# Reading a minibinder interface on DNA polymerase III PolC

Target, from bacterial PolC-type DNA polymerase III: MNDTFVAIDFETADRYRDSACALAMVRVESGRIVHTEHRLIKPPRKSFEFTYIHNITWDMVASEPDFQELWPSMKNMLSGAGFIAAHNASFDRSVLNACCGKSDIKPPSIPFECTVALARKRWKLYPTKLPDVCRYLDIPLNHHEALSDAIACAKIVIAASGNVV

Starting minibinder, 90 residues: QKFKFSKEKKKKLKELKKAVKKDEAFAGTIDDLMDIIDENESPSDAYEHMYEYLDEYLGASDKDLKEFKKAVKNGEFEEFMAKLAKKFLQ

Here is the predicted structure of the unmutated complex.
């Protein structure tokens, strides 16, 4: 198993899975964060239902690239990675698949690993929301900011492998 | 026990997904719950993970979350999910 992975976090504008409005990616090689990307995304509709959570508004993204324009450059972060990590990975997988599907892009075939499941297996943590795991591991978190959330996911995987976070 | 739980619950969730396919967001929630079943080693862990997921991503109210926990305790998970689906179909 190669030791390269990418932690990700999506923020969504509305309850539909194709509504990504931010993506952060954190590449880890040999237990170290080596590159980060954090981009705003113009979603397909102007309706924003979750600004109260992530503070992203239509005005912030109206002039940004849409997912189809953005993804070719961001997918390079996944080159050679063994897996994608996310907290509640099924959500981020479904967002990625929906955004790719709407854009006629083949989604990446590398597996997702869920840091909720990892944290429960490794440390028996309950509850296992991102702030709970970060508190246990003493990881700083600005929750619902995509880059901070993705960095936290990366550090959870690093800590679970026995490395210093 | 894990195999039987997983197969039975996923079958019920697939049936519910067909009933709610007009609401793509709730159908996506069903897909995520089926993945959660696969990601956990026991029914108890799967239900706790589902609770945290519903809290975080569906925007479930404190009332809905209490009803979820009660439904799981009473063996009424499928009934709870059907009631929740009705809210989205109306």
């Amino acid at each position: 198993m190669n030791d390269t992975f990418v932690a990700i976090d999506f923020e969504t504008a509305d309850r539909y899975r194709d509504s990504a409005c931010a993506l952060a990616m954190v590449r880890v090689e040999s237990g170290r964060i080596v590159h980060t990307e954090h981009r705003l995304i113009k979603p397909p509709r102007k309706s924003f239902e979750f600004t109260y959570i992530h503070n992203i508004t239509w005005d912030m993204v109206a002039s940004e690239p849409d997912f189809q324009e953005l993804w070719p450059s961001m997918k390079n972060m996944l080159s050679g990675a063994g897996f994608i990590a996310a907290h509640n990975a099924s959500f981020d997988r479904s967002v990625l698949n929906a955004c790719c599907g709407k854009s006629d892009i083949k989604p990446p075939s590398i597996p997702f690993e869920c840091t909720v499941a990892l944290a429960r297996k490794r440390w028996k943590l309950y509850p296992t929301k991102l702030p709970d795991v970060c508190r246990y591991l003493d990881i700083p978190l600005n929750h619902h900011e995509a880059l901070s959330d993705a960095i936290a996911c990366a550090k959870i995987v690093i800590a679970a492998s026995g490395n210093v976070v | 026990q894990k195999f039987k739980f997983s197969k039975e619950k996923k079958k019920k969730l697939k049936e519910l997904k067909k009933a709610v396919k007009k609401d793509e967001a709730f159908a996506g929630t069903i897909d995520d719950l089926m993945d959660i079943i696969d990601e956990n080693e026991s029914p108890s862990d799967a239900y706790e993970h589902m609770y945290e997921y519903l809290d975080e991503y569906l925007g479930a109210s404190d009332k809905d979350l209490k009803e979820f926990k009660k439904a799981v305790k009473n063996g009424e998970f499928e009934e709870f999910m059907a009631k929740l689906a009705k809210k989205f179909l109306q």

The target site is rich in basic side chains. Its loops supply Arg15, Arg17, Asn88, Tyr126, Thr128, Lys129 and His143, its helices supply Ser90, Phe91, Arg93, Val116, Ala117 and Arg120, and a strand adds Cys114. The binder meets this surface mainly with its acidic second and third helices.

All structures and outcomes here are computed, with each change judged from a predicted interface and nothing measured. The starting design is the first lead.

## 1. Glutamate 48 to arginine, glutamate 56 to aspartate

This mutant underperforms the current lead in silico. In the lead, the binder's Glu48 grazes target Arg120, and Glu56, also in helix 3, hydrogen-bonds to target His143. The mutant cannot be placed reliably. Repulsion between the arginines or the shorter reach of aspartate could be responsible.

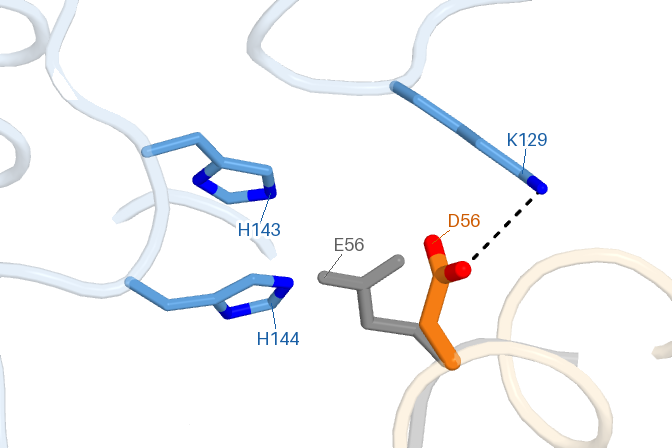
Glutamate 56 to aspartate near target Lys129, His143 and His144, with the old side chain gray, the new one orange and target residues blue. Only one of the repeated predictions is pictured each time, with dashes for its possible hydrogen bonds; the text goes by what most predictions agree on, which may be fewer bonds.

## 2. Glutamate 39 to glutamine

The computed outcome is essentially unchanged. Glu39, in binder helix 2, only skims target Ser90, Arg93, Cys114 and Ala117. The neutral amide hydrogen-bonds to Ser90 and rests against Cys114, while binder Tyr53 loses its packing on target Phe91. The charge at 39 seems dispensable, and the lead stays.

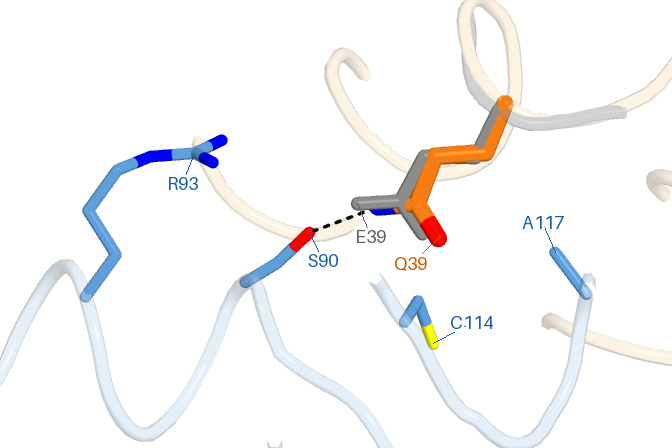
Glutamate 39 to glutamine, with target Ser90, Arg93, Cys114 and Ala117.

## 3. Asparagine 40 to isoleucine, glutamate 56 to serine

In silico, the pair underperforms. The binder's loop residue Asn40 had only a glancing contact with target Arg120, and serine is probably too short to replace Glu56 at target His143. With the mutant's pose uncertain, neither change can be singled out.

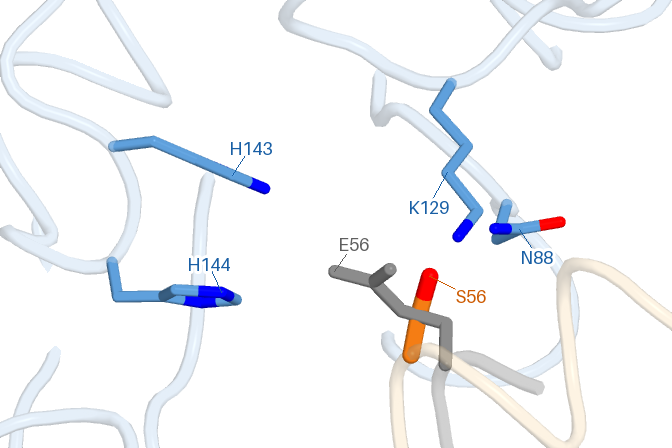
Glutamate 56 to serine, with target Asn88, Lys129, His143 and His144.

## 4. Aspartate 23 to phenylalanine, glutamate 41 to tryptophan

The mutant underperforms by a wide margin in silico. Both positions lie in binder loops: Asp23 forms a salt bridge with target Arg15, while Glu41 has no lasting contact. No dependable pose emerges. Losing the bridge is a plausible cause, though the bulky tryptophan could also contribute.

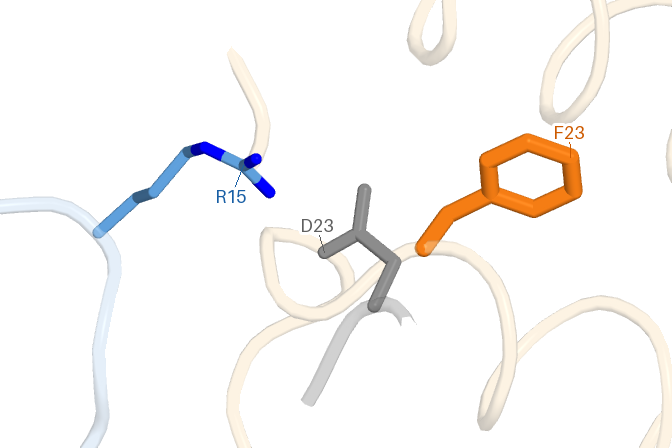
Aspartate 23 to phenylalanine beside target Arg15, with the mutant laid onto the earlier design's pose.

## 5. Glutamate 39 to leucine, asparagine 40 to histidine

Together these changes greatly outperform the current lead in silico, and both are carried forward. Where the old side chains hardly engaged the target, Leu39 now packs against its Cys114 and Ala117, and His40 against Ala117. Covering this small nonpolar patch is a reasonable explanation, although the credit cannot be divided.

Helix 3 adjusts too. Binder Glu48 gains a salt bridge to target Arg120, and Glu52 gains a hydrogen bond to Thr128. Meanwhile binder Asp45 loses its backbone hydrogen bond with Arg120, Tyr53 its packing on Phe91, and Glu56 its bond to His143, so that last bond appears not to be essential.

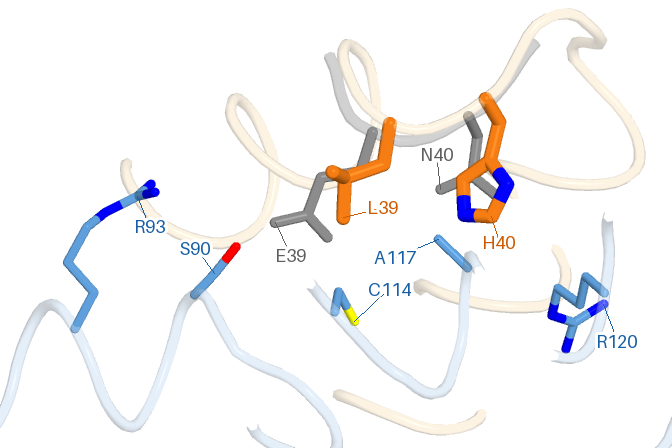
Glutamate 39 to leucine and asparagine 40 to histidine, with target Ser90, Arg93, Cys114, Ala117 and Arg120.

## 6. Aspartate 23 to tyrosine, aspartate 45 to alanine

Against the new lead, this mutant underperforms heavily in silico. It removes the binder's salt bridge from Asp23 to target Arg15, along with a helix 3 acid that brushes Arg120, and its placement is unresolved. An aromatic at 23 again accompanies a large drop, which suggests the acid matters, but each time a second change clouds the inference.

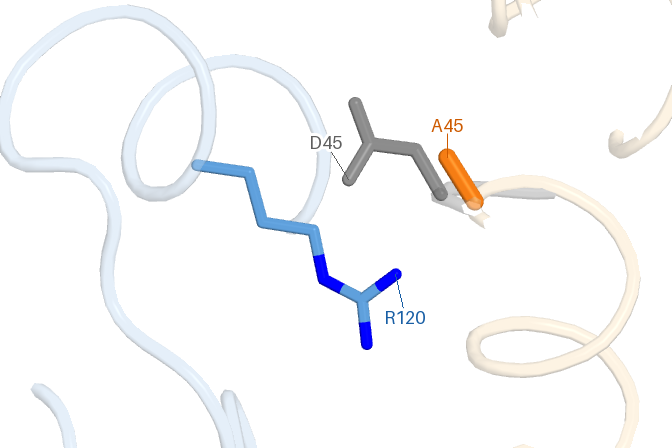
Aspartate 45 to alanine beside target Arg120.

## 7. Glutamate 52 to aspartate, phenylalanine 88 to tyrosine

This combination also underperforms badly in silico. Glu52, in binder helix 3, lies against target Tyr126, Thr128 and Lys129 and hydrogen-bonds to Thr128, including its backbone, despite the nearby like charge of target Asp132. Asp52 keeps only the Lys129 packing and forms a salt bridge with Arg120, while binder Glu48 loses its own.

New hydrogen bonds from binder Asp45 and Tyr57 evidently do not compensate. Binder position 88, in helix 5, just grazes target Arg15 with either ring, so suspicion falls on the shortened acid.

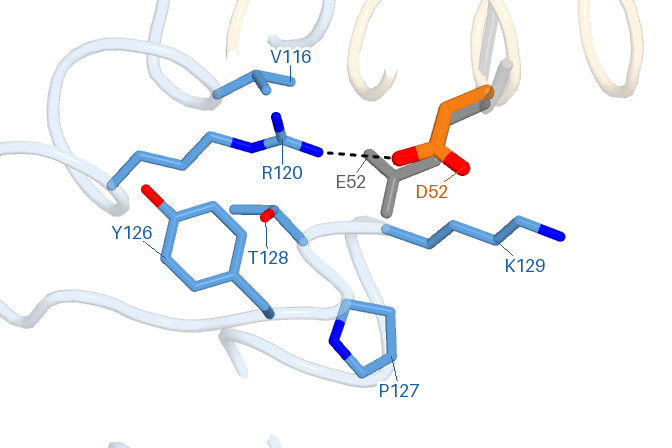
Glutamate 52 to aspartate, with target Val116, Arg120, Tyr126, Pro127, Thr128 and Lys129.

## 8. Tyrosine 53 to leucine

On its own, this change underperforms sharply in silico. Tyr53 reaches from binder helix 3 to hydrogen-bond with target Arg17, and with leucine there is no trustworthy pose. Leucine lacks both the hydroxyl and the aromatic ring, so either or both may be needed.

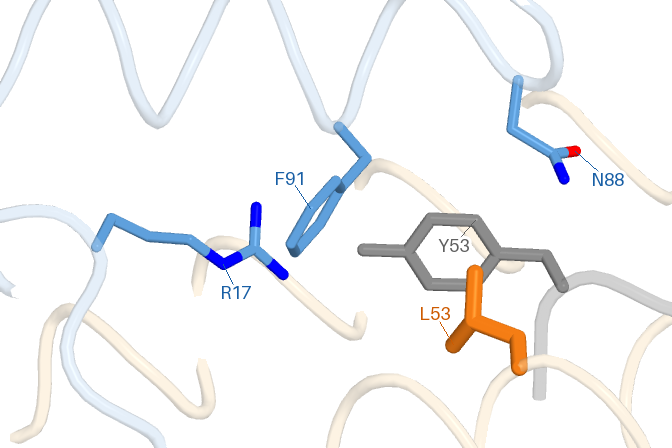
Tyrosine 53 to leucine, with target Arg17, Asn88 and Phe91.

## 9. Phenylalanine 88 to tyrosine

The mutant runs level with the current lead in silico and is not kept. Either binder side chain makes only marginal contact with target Arg15. Since this change is harmless alone, the drop in mutant 7 most likely comes from Asp52.

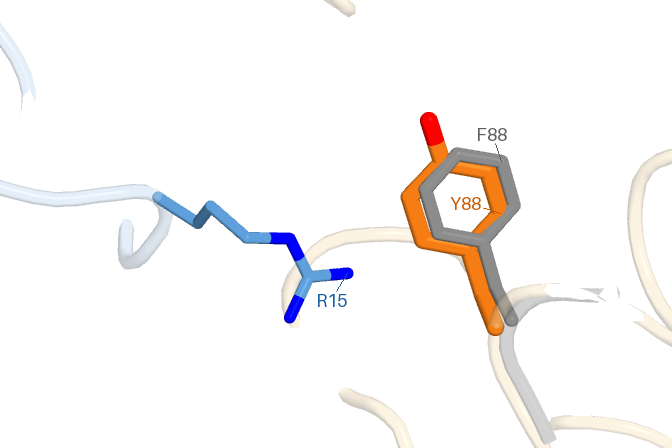
Phenylalanine 88 to tyrosine beside target Arg15.

## 10. Serine 44 to glutamate

No real difference appears in silico, and the lead stands. Neither side chain at this position in binder helix 3 keeps any contact with the target. Extra negative charge apparently offers little without a partner in reach.

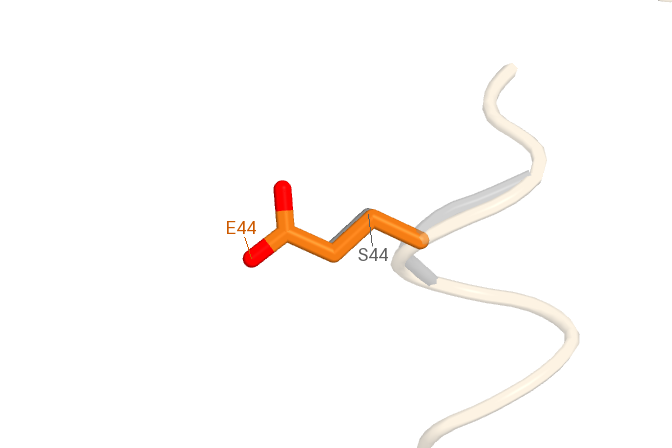
Serine 44 to glutamate, with no target residue close enough to be drawn.

## 11. Glutamate 52 to asparagine

Asparagine underperforms glutamate by a large margin in silico. It retains the packing on target Lys129 but gives up Tyr126 and the hydrogen bonds to Thr128, even as binder Thr29 and Asp45 gain bonds elsewhere. Aspartate keeps the charge and asparagine drops it, yet both are a carbon shorter and both lose Thr128. Reach is therefore the likely requirement.

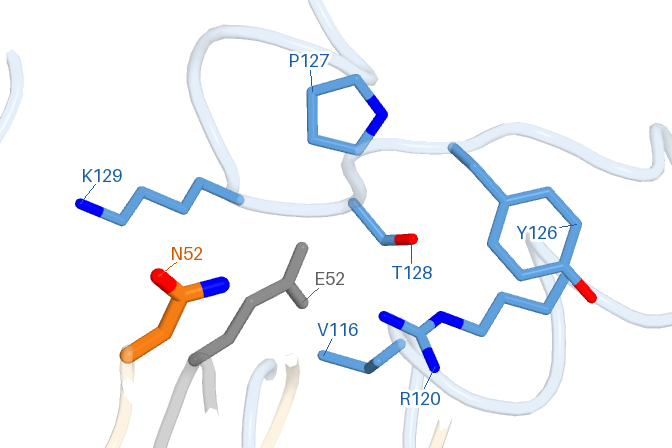
Glutamate 52 to asparagine, with target Val116, Arg120, Tyr126, Pro127, Thr128 and Lys129.

## 12. Glycine 28 to aspartate

This mutant outperforms the current lead in silico and replaces it. Gly28, in binder helix 2, scarcely meets target Arg17. Aspartate packs against that arginine, and neighboring Thr29 gains a hydrogen bond to it. No salt bridge from Asp28 is seen, so the benefit may come from closer packing, general charge attraction, or a steadier helix without glycine.

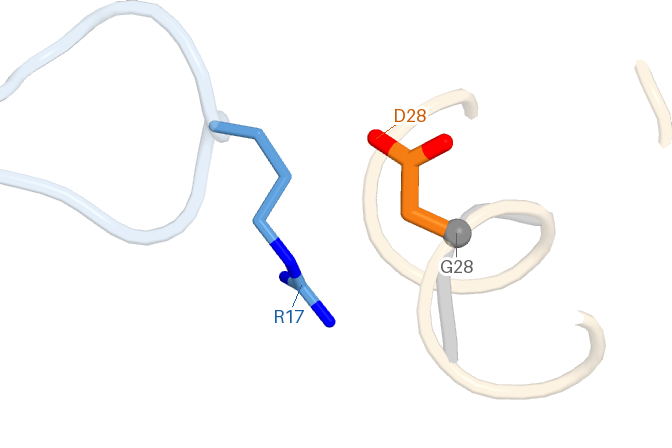
Glycine 28 to aspartate beside target Arg17.

## 13. Aspartate 55 to tyrosine

The result is a mutant that underperforms severely in silico. Asp55, in binder helix 3, packs against target Lys129 and forms a salt bridge with it, whereas tyrosine finds no stable contact. The disturbance spreads: binder Leu39 leaves Cys114, His40 shifts from Ala117 to Arg120, and Glu48 stops packing on Arg120. The bridge probably helps hold the whole interface in register.

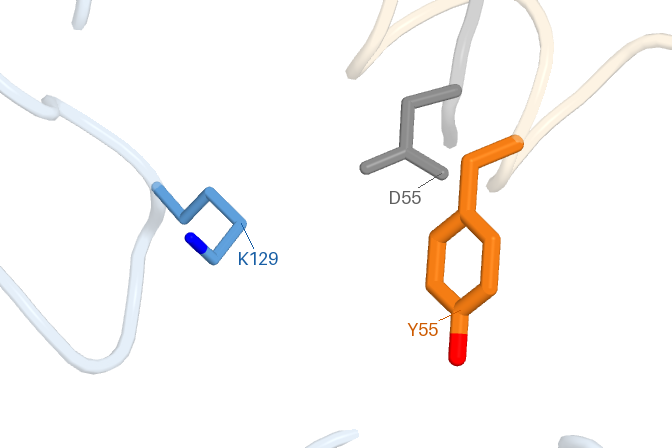
Aspartate 55 to tyrosine beside target Lys129.

## 14. Serine 44 to glutamate

Repeated on the lead that now carries Asp28, this change again makes no appreciable difference in silico. Binder position 44 still has no steady partner on the target, and serine stays.

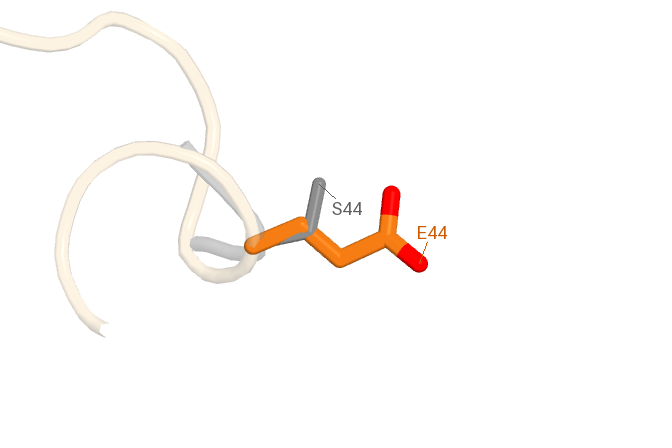
Serine 44 to glutamate, again with no target residue near enough to be drawn.

## 15. Glutamate 48 to aspartate, phenylalanine 88 to tyrosine

The pair roughly matches the current lead in silico and is not adopted. Binder Asp48 preserves the salt bridge to target Arg120 and the packing on Tyr126, although it no longer packs on the arginine. Tyr88 remains peripheral to target Arg15. Shortening seems tolerable at 48, unlike at 52, perhaps because a flexible arginine can follow a shorter partner while the Thr128 backbone cannot.

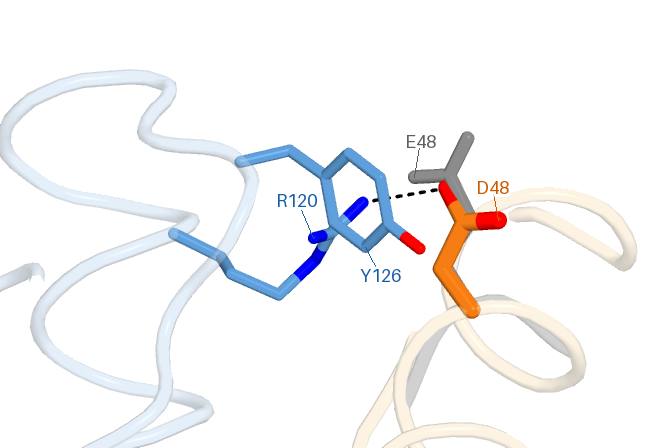
Glutamate 48 to aspartate, with target Arg120 and Tyr126.

## What this target wants

The best design overall is mutant 12, which carries Asp28, Leu39 and His40. It far outperforms the start in silico, with a confidently predicted interface.

Final sequence: QKFKFSKEKKKKLKELKKAVKKDEAFADTIDDLMDIIDLHESPSDAYEHMYEYLDEYLGASDKDLKEFKKAVKNGEFEEFMAKLAKKFLQ

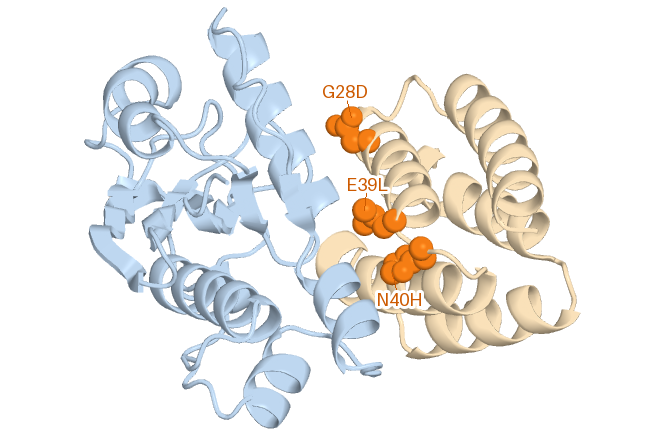
The final complex, with the target pale blue, the binder pale orange and side chains that differ from the start as orange spheres.

The predictions favor binder acids placed directly against the target's basic residues: Asp55 at Lys129, either acid at 48 facing Arg120, and, less certainly, Asp23 at Arg15. Binder Asp32, Asp35 and Asp45 also bridge to Arg17, Arg93 and Arg120 respectively, but were never changed alone.

They also favor shape and reach: a full-length Glu52 to meet target Thr128, Tyr53 and Asp28 around Arg17, and Leu39 with His40 over the Cys114 and Ala117 patch. Binder His49 and Tyr57, both untested, contact target Asn88 and respectively Val116 and Phe91.

The predictions argue against shortening Glu52, trading Tyr53 for leucine, or replacing salt-bridging acids with aromatics. Little predicted gain comes from added charge at binder position 44 or a hydroxyl at 88, where the target is largely out of reach.